# Varying a minibinder against a NUDIX hydrolase

The target was a NUDIX hydrolase, from an enzyme family known for cleaving nucleoside diphosphate derivatives. Its site for the binder ran across several strands and the neighboring loops and helices.

Target sequence: MGASLDIVSRGPGIRTLPKRTHVQYAALCYRVRDGKVQILLITSRGRRRWTLPKGWPMQGRSPAKAAAREAWEEAGVKGLVDELCVGGYSYQKRSSNRPHMALVYPLEVVELDKKFPERRERKQRWVSPKRAAEMVDHPELAKLLLGFRPFSRKH

The binder had 68 residues, arranged as two helices joined by a loop.

Starting sequence: MTEEKKRFAEELEDRLAYLDSQAKLAYSKYEKARKDGDKEGEENFFRDYDNIVEFAKKRFRIWEERMA

Structure prediction before any mutation:
């Protein structure tokens, strides 16, 4: 199963990916309680739709570390983020004719801060993977959440 | 090809190159898990690989349609 995307010219490295509105980095914040996986969802601003913490590329941070920073800013989450994404999803912004995408990085939650930048702007819920998949509006994101399983990612 | 189409194509190529590198990494981890008898890793890294590849293929089809 070689690379089916063998259109690849050498792309720029992670730090040189476009900072445009075309890609954001989302954190799939999870924890295991009593052998059960819980995923953190937050509401978006404005429309209050359930989604993952996510934001734009940050200079000097890998995509995974940018997702981790947004998880703290939007949800007070600190944890261990994986540099390997689990996939992505697309969405449409009303102000743009171009599709936007988010790449999803799993983040094992270690600590929850009570004070963080957006604590008054977003609601949070810890839910099972199945429930998370039911709550989000994007079918591609729902698929990722439904299939998500925590495991050791050392190798 | 207009300047907007050229810019769109360049941006998409960069994203596809990154997704390709992520897919290769996932596949490499899958193969290692398989060799090590790590059943959990084998299943989960292949799922990552499959999800990344399918997402990238959808984005590539959009690119082809816009460049046609």
């Amino acid at each position: 199963m070689g690379a089916s995307l063998d259109i690849v010219s050498r792309g720029p490295g992670i730090r040189t990916l476009p900072k445009r509105t075309h890609v954001q980095y989302a954190a799939l914040c999870y924890r295991v309680r009593d052998g059960k996986v819980q995923i953190l969802l937050i509401t978006s601003r404005g429309r209050r739709r359930w989604t993952l913490p996510k934001g734009w590329p940050m200079q000097g941070r890998s995509p995974a570390k940018a997702a981790a920073r947004e998880a703290w800013e939007e949800a007070g989450v600190k944890g261990l983020v994986d540099e390997l994404c689990v996939g992505g999803y697309s969405y449409q912004k009303r102000s743009s004719n171009r599709p936007h995408m988010a790449l999803v990085y799993p983040l094992e939650v270690v600590e929850l801060d009570k004070k963080f930048p957006e604590r008054r702007e977003r609601k949070q819920r810890w839910v099972s993977p199945k429930r998370a998949a039911e709550m989000v509006d994007h079918p591609e994101l729902a698929k990722l959440l439904l299939g998500f399983r925590p495991f050791s990612r050392k190798h | 090809m207009t300047e907007e189409k050229k810019r769109f194509a360049e941006e998409l190529e960069d994203r596809l190159a990154y997704l390709d590198s992520q897919a290769k990494l996932a596949y490499s981890k899958y193969e290692k898990a398989r060799k090590d008898g790590d059943k959990e890793g084998e299943e989960n890294f292949f799922r990552d690989y499959d999800n990344i590849v399918e997402f990238a293929k959808k984005r590539f089809r959009i690119w082809e349609e816009r460049m046609a």

Each design below was made from the best one so far, called the working design, and compared with it. All structures and binding effects were computed, and none was measured in the laboratory. Target residues are labelled as such, and all other residues belong to the binder.

1. D20W replaced an aspartate in the first helix that lay against target L5. The mutation was predicted to be severely damaging, and the starting sequence remained the working design. The variant could not be placed reliably on the target, so its contacts offered no explanation, although tryptophan may simply have been too bulky for this position.

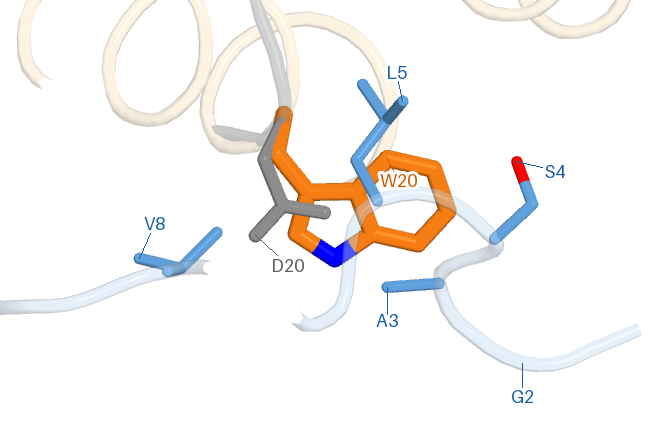
D20W laid onto the earlier pose, with the old side chain gray, the new one orange, and target S4, L5 and V8 blue. Only one of the repeated predictions is pictured each time, with dashes for its possible hydrogen bonds; the text counts only contacts that most of the models share.

2. R15F put phenylalanine in place of a first-helix arginine that touched target M101. Predicted affinity was much higher, and this became the working design. The ring rested against target V23, M101 and L103, while binder L19 also reached target L103. These strand residues form a hydrophobic patch, which probably suited a nonpolar side chain better than a charged one.

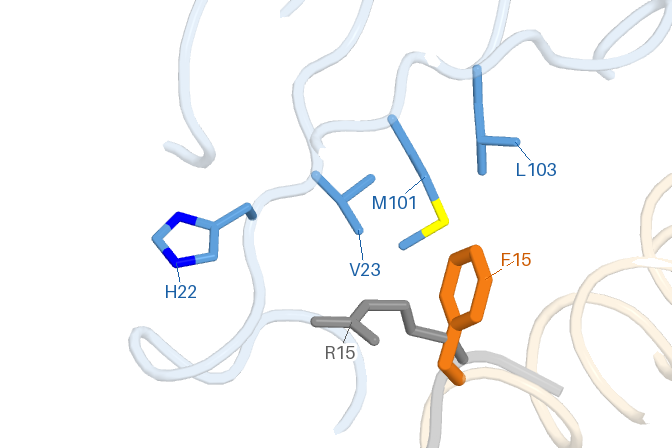
R15F beside target H22, V23, M101 and L103.

3. K29G removed a lysine side chain that leaned on target L84 from farther along the first helix. The modelled interaction was essentially unchanged, and the lysine stayed. Glycine made no lasting contact, while elsewhere binder R59 formed a salt bridge with target E140. The lysine's contact apparently contributed little, or its loss was offset.

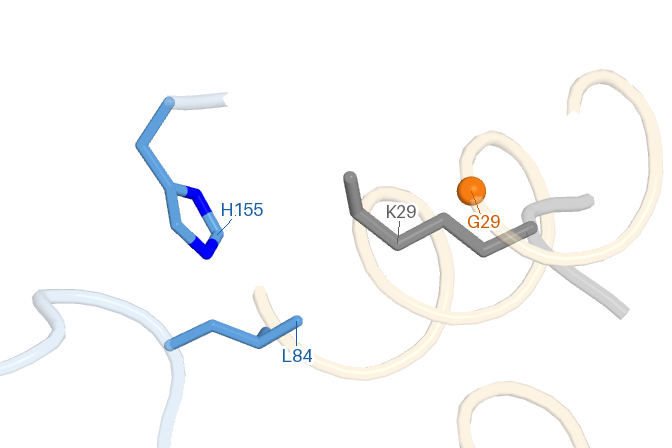
K29G with target L84 and H155.

4. F55K changed a second-helix phenylalanine that lay across target G88, Y89, M101 and L103. It was predicted to impair binding greatly and was dropped. No dependable bound arrangement emerged. The ring had covered a largely nonpolar strand surface, where lysine would probably have to shed water without a nearby opposite charge to compensate.

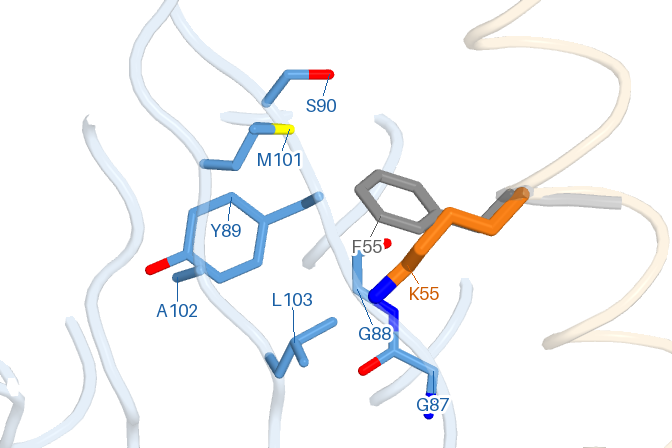
F55K superimposed on the earlier pose, with target G88, Y89, M101 and L103.

5. Y18E/L19M altered neighbors in the first helix. Both had touched target L103, and the tyrosine had also met target P63 and hydrogen-bonded to target Y105. The modelled interaction got much weaker, so neither mutation was kept. Both new residues touched only target L103, the binder shifted, and its E11 lost contact with target R20. Placing a charge against a nonpolar surface was a plausible cause, but the methionine's share could not be separated.

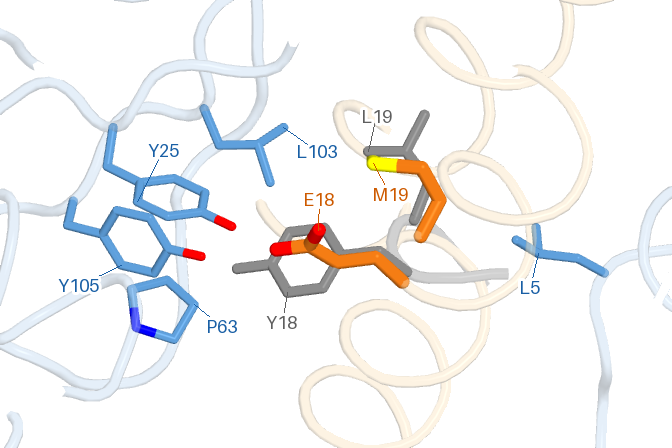
Y18E/L19M near target P63, L103 and Y105, with the old binder laid onto the new pose.

6. D48V replaced a second-helix aspartate that sat against target L84 and V86 and formed a salt bridge with target R153. The change was predicted to be advantageous and joined the working design. Valine gave up the salt bridge, kept the other contacts and added target F151. Binder E40 and N44 both left target F151, with N44 now hydrogen-bonding to the backbone of target R149 and P150. Matching the hydrophobic surroundings seemed to be worth more than the charge pair.

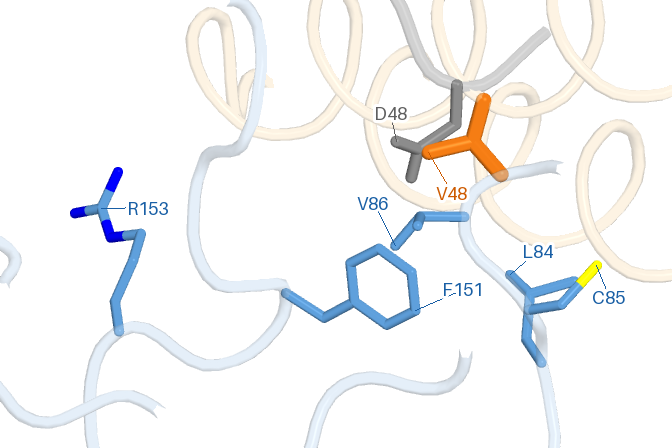
D48V among target L84, V86, F151 and R153.

7. F15I/D38M changed the phenylalanine covering target V23, M101 and L103, along with a loop aspartate that had no stable partner on the target. The pair was predicted to be tolerated, without a gain, and was not adopted. In a shifted pose, isoleucine retained target V23 and M101, while M38 stayed free. This suggested that hydrophobic character mattered more at position 15 than an aromatic ring.

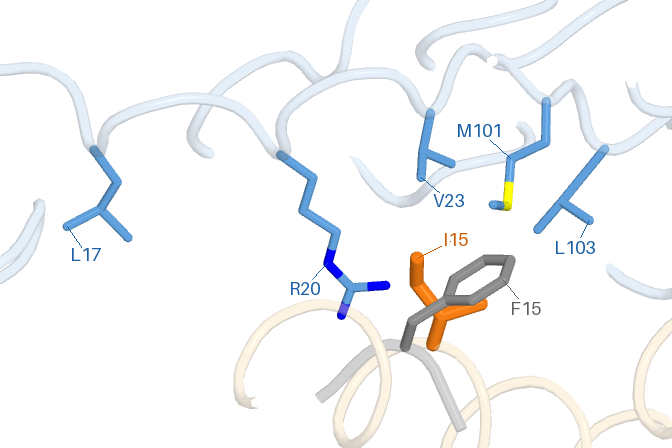
F15I with target V23, M101 and L103.

8. Y18L replaced the tyrosine that, in this working design, touched target L17, P63 and L103 and hydrogen-bonded to target Y105. Predicted affinity stayed about level, and tyrosine was retained. Leucine still met target P63 and L103, although the binder moved and its F55 lost target L103. The hydrogen bond therefore looked dispensable as long as a nonpolar side chain covered this spot, something the earlier glutamate could not offer.

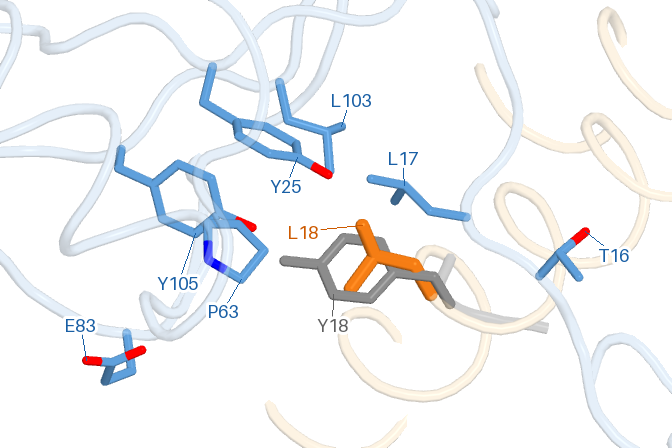
Y18L near target L17, P63, L103 and Y105.

9. K5D/R66V changed residues near opposite ends of the binder chain. K5 had no persistent target contact, and R66 only grazed target N97 and P99. The modelled interaction got stronger, and both mutations entered the working design. D5 formed a salt bridge with target R98, which V66 just brushed. As the pose shifted, binder F8 met target H22 and P99, E11 hydrogen-bonded to target T21, and R59 lost its bond to target S90. Reducing positive charge near a target arginine may have helped, though neither mutation was tested alone.

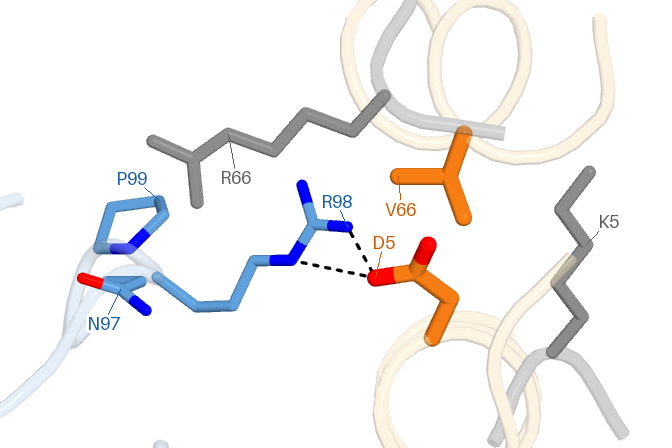
K5D/R66V around target N97, R98 and P99.

10. E40D shortened a second-helix glutamate that made only glancing contact with target R149. The predicted effect on binding was negligible, so the working design stood. The new residue made a backbone hydrogen bond with target R149. At this probably exposed edge, such a bond may have done little more than replace one with water.

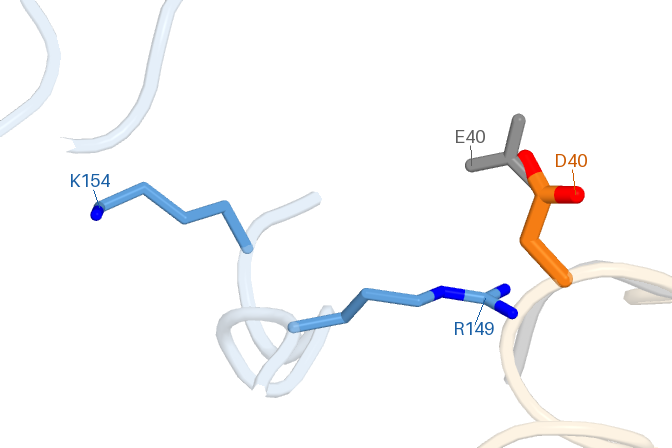
E40D with target R149 and K154.

11. L25M/E40Y changed a first-helix leucine resting on target L84, together with the same glutamate near target R149. Predicted affinity hardly moved, and both mutations were left behind. Methionine kept the leucine's contact. Tyrosine lay against target R149, P150 and R153 and hydrogen-bonded to the backbone of target P150, while binder D14 gained a salt bridge with target R15. The contacts did not explain why these additions brought no benefit.

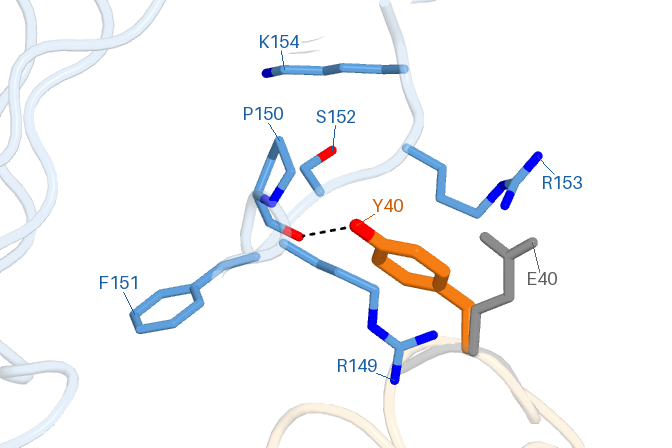
E40Y alongside target R149, P150 and R153.

12. N51D introduced a negative charge in the second helix, where asparagine had touched target L144 and hydrogen-bonded to the backbone of target V86. The mutation was predicted to be neutral and was not carried forward. Aspartate stayed against target L144 but exchanged the hydrogen bond for a salt bridge with target K143, perhaps a roughly even trade.

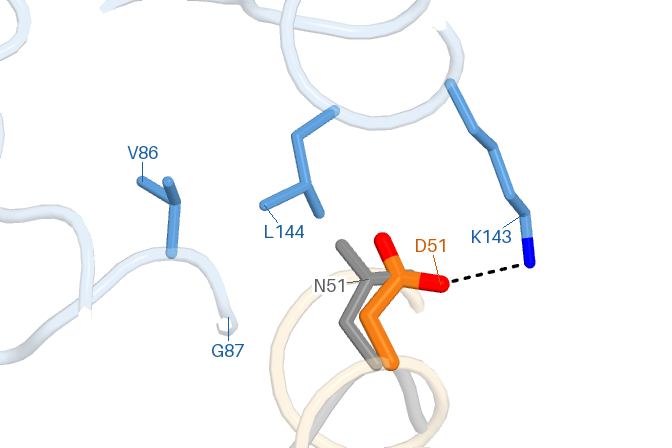
N51D near target V86, K143 and L144.

13. N44M replaced the second-helix asparagine that touched target R149 and hydrogen-bonded to the backbone of target R149 and P150. The modelled interaction was about as strong as before, and asparagine remained. Methionine settled against target R149, P150 and F151, so nonpolar contact may have made up for the missing hydrogen bonds.

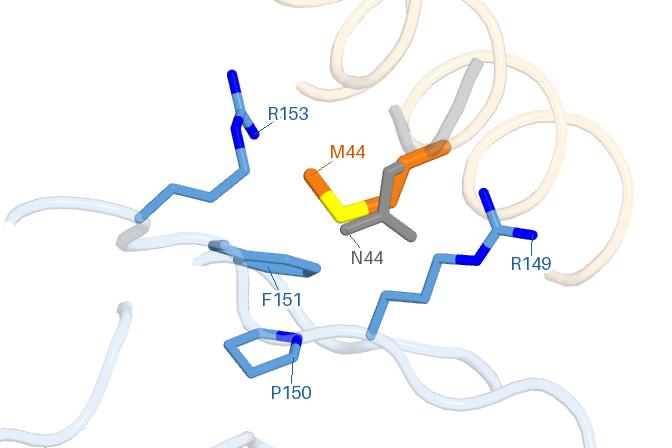
N44M beside target R149, P150 and F151.

14. F55W enlarged the ring lying over target G88, Y89, M101 and L103. It was predicted to be tolerated but no better, so phenylalanine stayed. Tryptophan kept all those contacts except target L103, and hydrogen-bonded to target S90, E140 and the backbone of target G88. Binder R59 also regained its bond to target S90. Unlike lysine, the larger ring presumably preserved a flat cover over the strands.

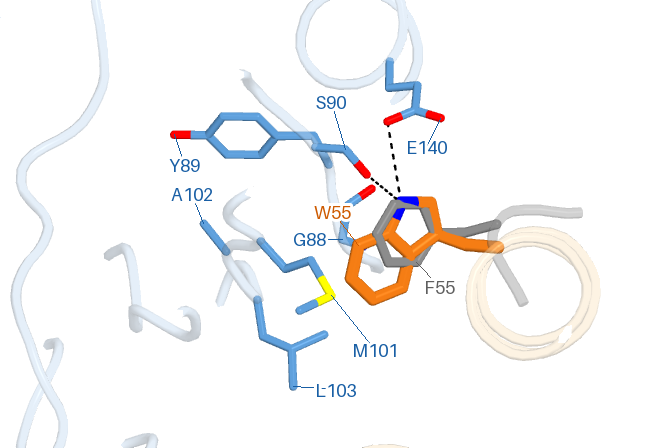
F55W with target G88, Y89, S90, M101 and E140.

15. L19K/F55Y changed one residue in each helix. Both had touched target L103, with F55 also covering target G88, Y89 and M101. Predicted affinity was far lower, and the pair was discarded. Lysine remained against target L103. Tyrosine lost target M101 and L103, reached target E140, and hydrogen-bonded to target S90 and the backbone of target Y89. Binder E4 and R59 gained polar contacts too. A charge beside the hydrophobic patch, poorer coverage by the ring, or both could have outweighed these additions.

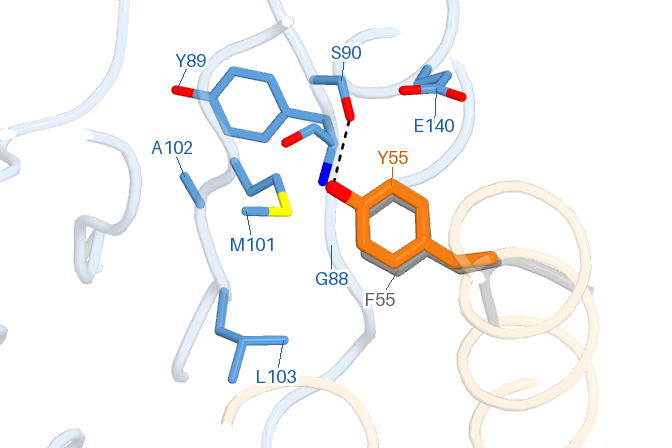
F55Y among target Y89, S90, M101, L103 and E140.

16. E11Y/V48R replaced a first-helix glutamate that hydrogen-bonded to target T21, H22 and V23, and the valine nestled against target L84, V86 and F151. The combination was predicted to impair binding and was set aside. Tyrosine kept target H22 and V23. Arginine lost target F151 but formed a salt bridge with target D82 and hydrogen bonds to the backbone of target L84 and C85. Binder F8, L12 and E43 also lost contacts. Like the original aspartate, arginine may have been ill-suited to these hydrophobic surroundings, although the tyrosine could have contributed.

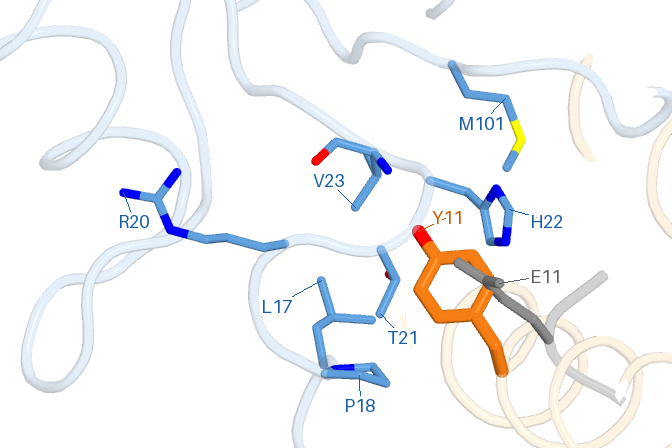
E11Y near target T21, H22 and V23.

17. E11A trimmed away the glutamate side chain that hydrogen-bonded to target T21, H22 and V23. Predicted binding was much the same, and the working design kept its glutamate. Alanine only skimmed target T21 and H22. Elsewhere, binder E4 gained hydrogen bonds to target S96 and N97, and binder K58 lost its salt bridge with target E140. The glutamate's network was apparently either modest in value or replaceable.

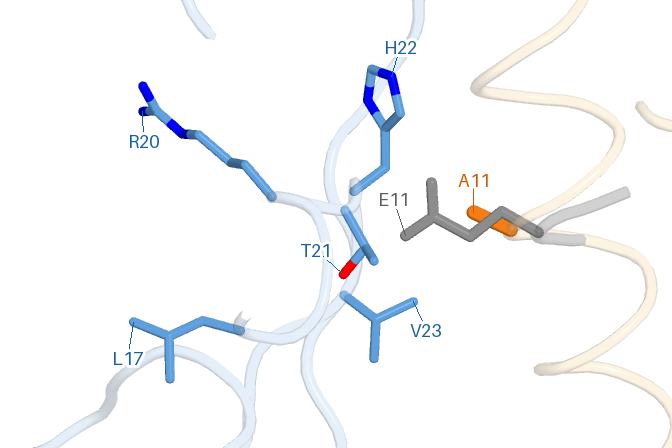
E11A with target R20, T21, H22 and V23.

18. D38R reversed the charge of the loop aspartate, which had no sustained contact with the target. The modelled interaction was neither clearly stronger nor weaker, and the mutation was not kept. Arginine likewise found no stable partner, and binder E43 lost its salt bridge with target R149. Together with the earlier methionine, this suggested that position 38 had little influence on the interface.

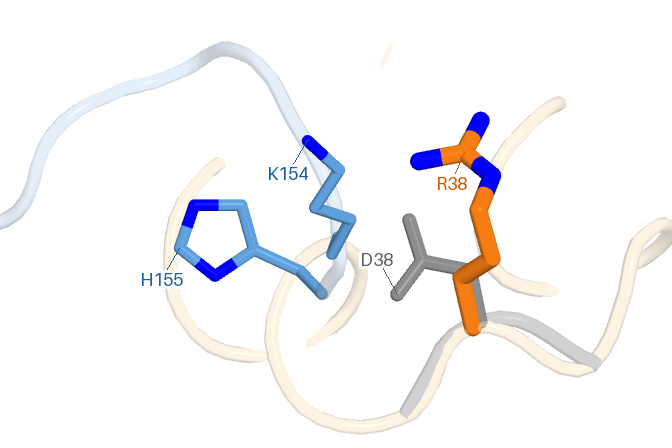
D38R with target K154 and H155.

The best design overall was design 9, which carried K5D/R15F/D48V/R66V. Its predicted affinity was much higher than that of the starting sequence, and its interface was modelled with confidence.

Final sequence: MTEEDKRFAEELEDFLAYLDSQAKLAYSKYEKARKDGDKEGEENFFRVYDNIVEFAKKRFRIWEEVMA

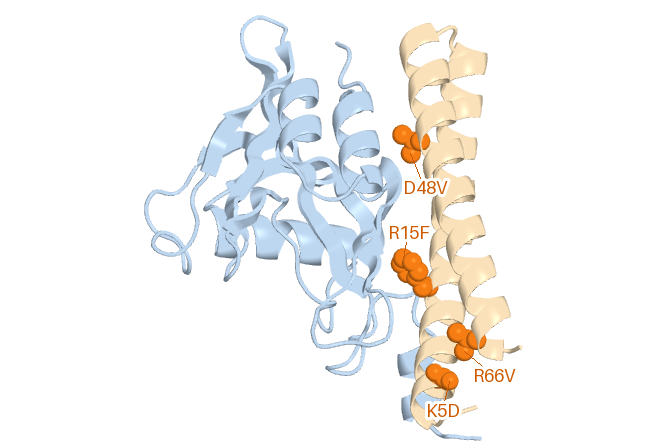
The whole final complex, with the target pale blue, the binder pale orange, and side chains that differ from the start as orange spheres.

Against this target, the predictions favored covering two hydrophobic patches. The first, around target V23, M101 and L103 and extending to target G88 and Y89, was met by binder F15, Y18, L19 and F55. Position 15 suited a nonpolar side chain, position 18 accepted tyrosine or leucine, and position 55 accepted phenylalanine or tryptophan. The second patch, formed by target L84, V86 and F151, favored valine at binder position 48, with L25, A26 and F45 nearby. Near target R98, aspartate at binder position 5 and valine at 66 were favored as a pair.

Binder positions 11, 29, 38, 40, 44 and 51 each accepted a substitution with little predicted effect, and extra hydrogen bonds or salt bridges did not reliably raise predicted affinity. The predictions argued against tryptophan at position 20, lysine at 55 and aspartate at 48. Glutamate at 18, lysine at 19 and arginine at 48 also looked risky, although each appeared only alongside another mutation. Above all, the predictions favored keeping charge off the hydrophobic patches and leaving it at the rim.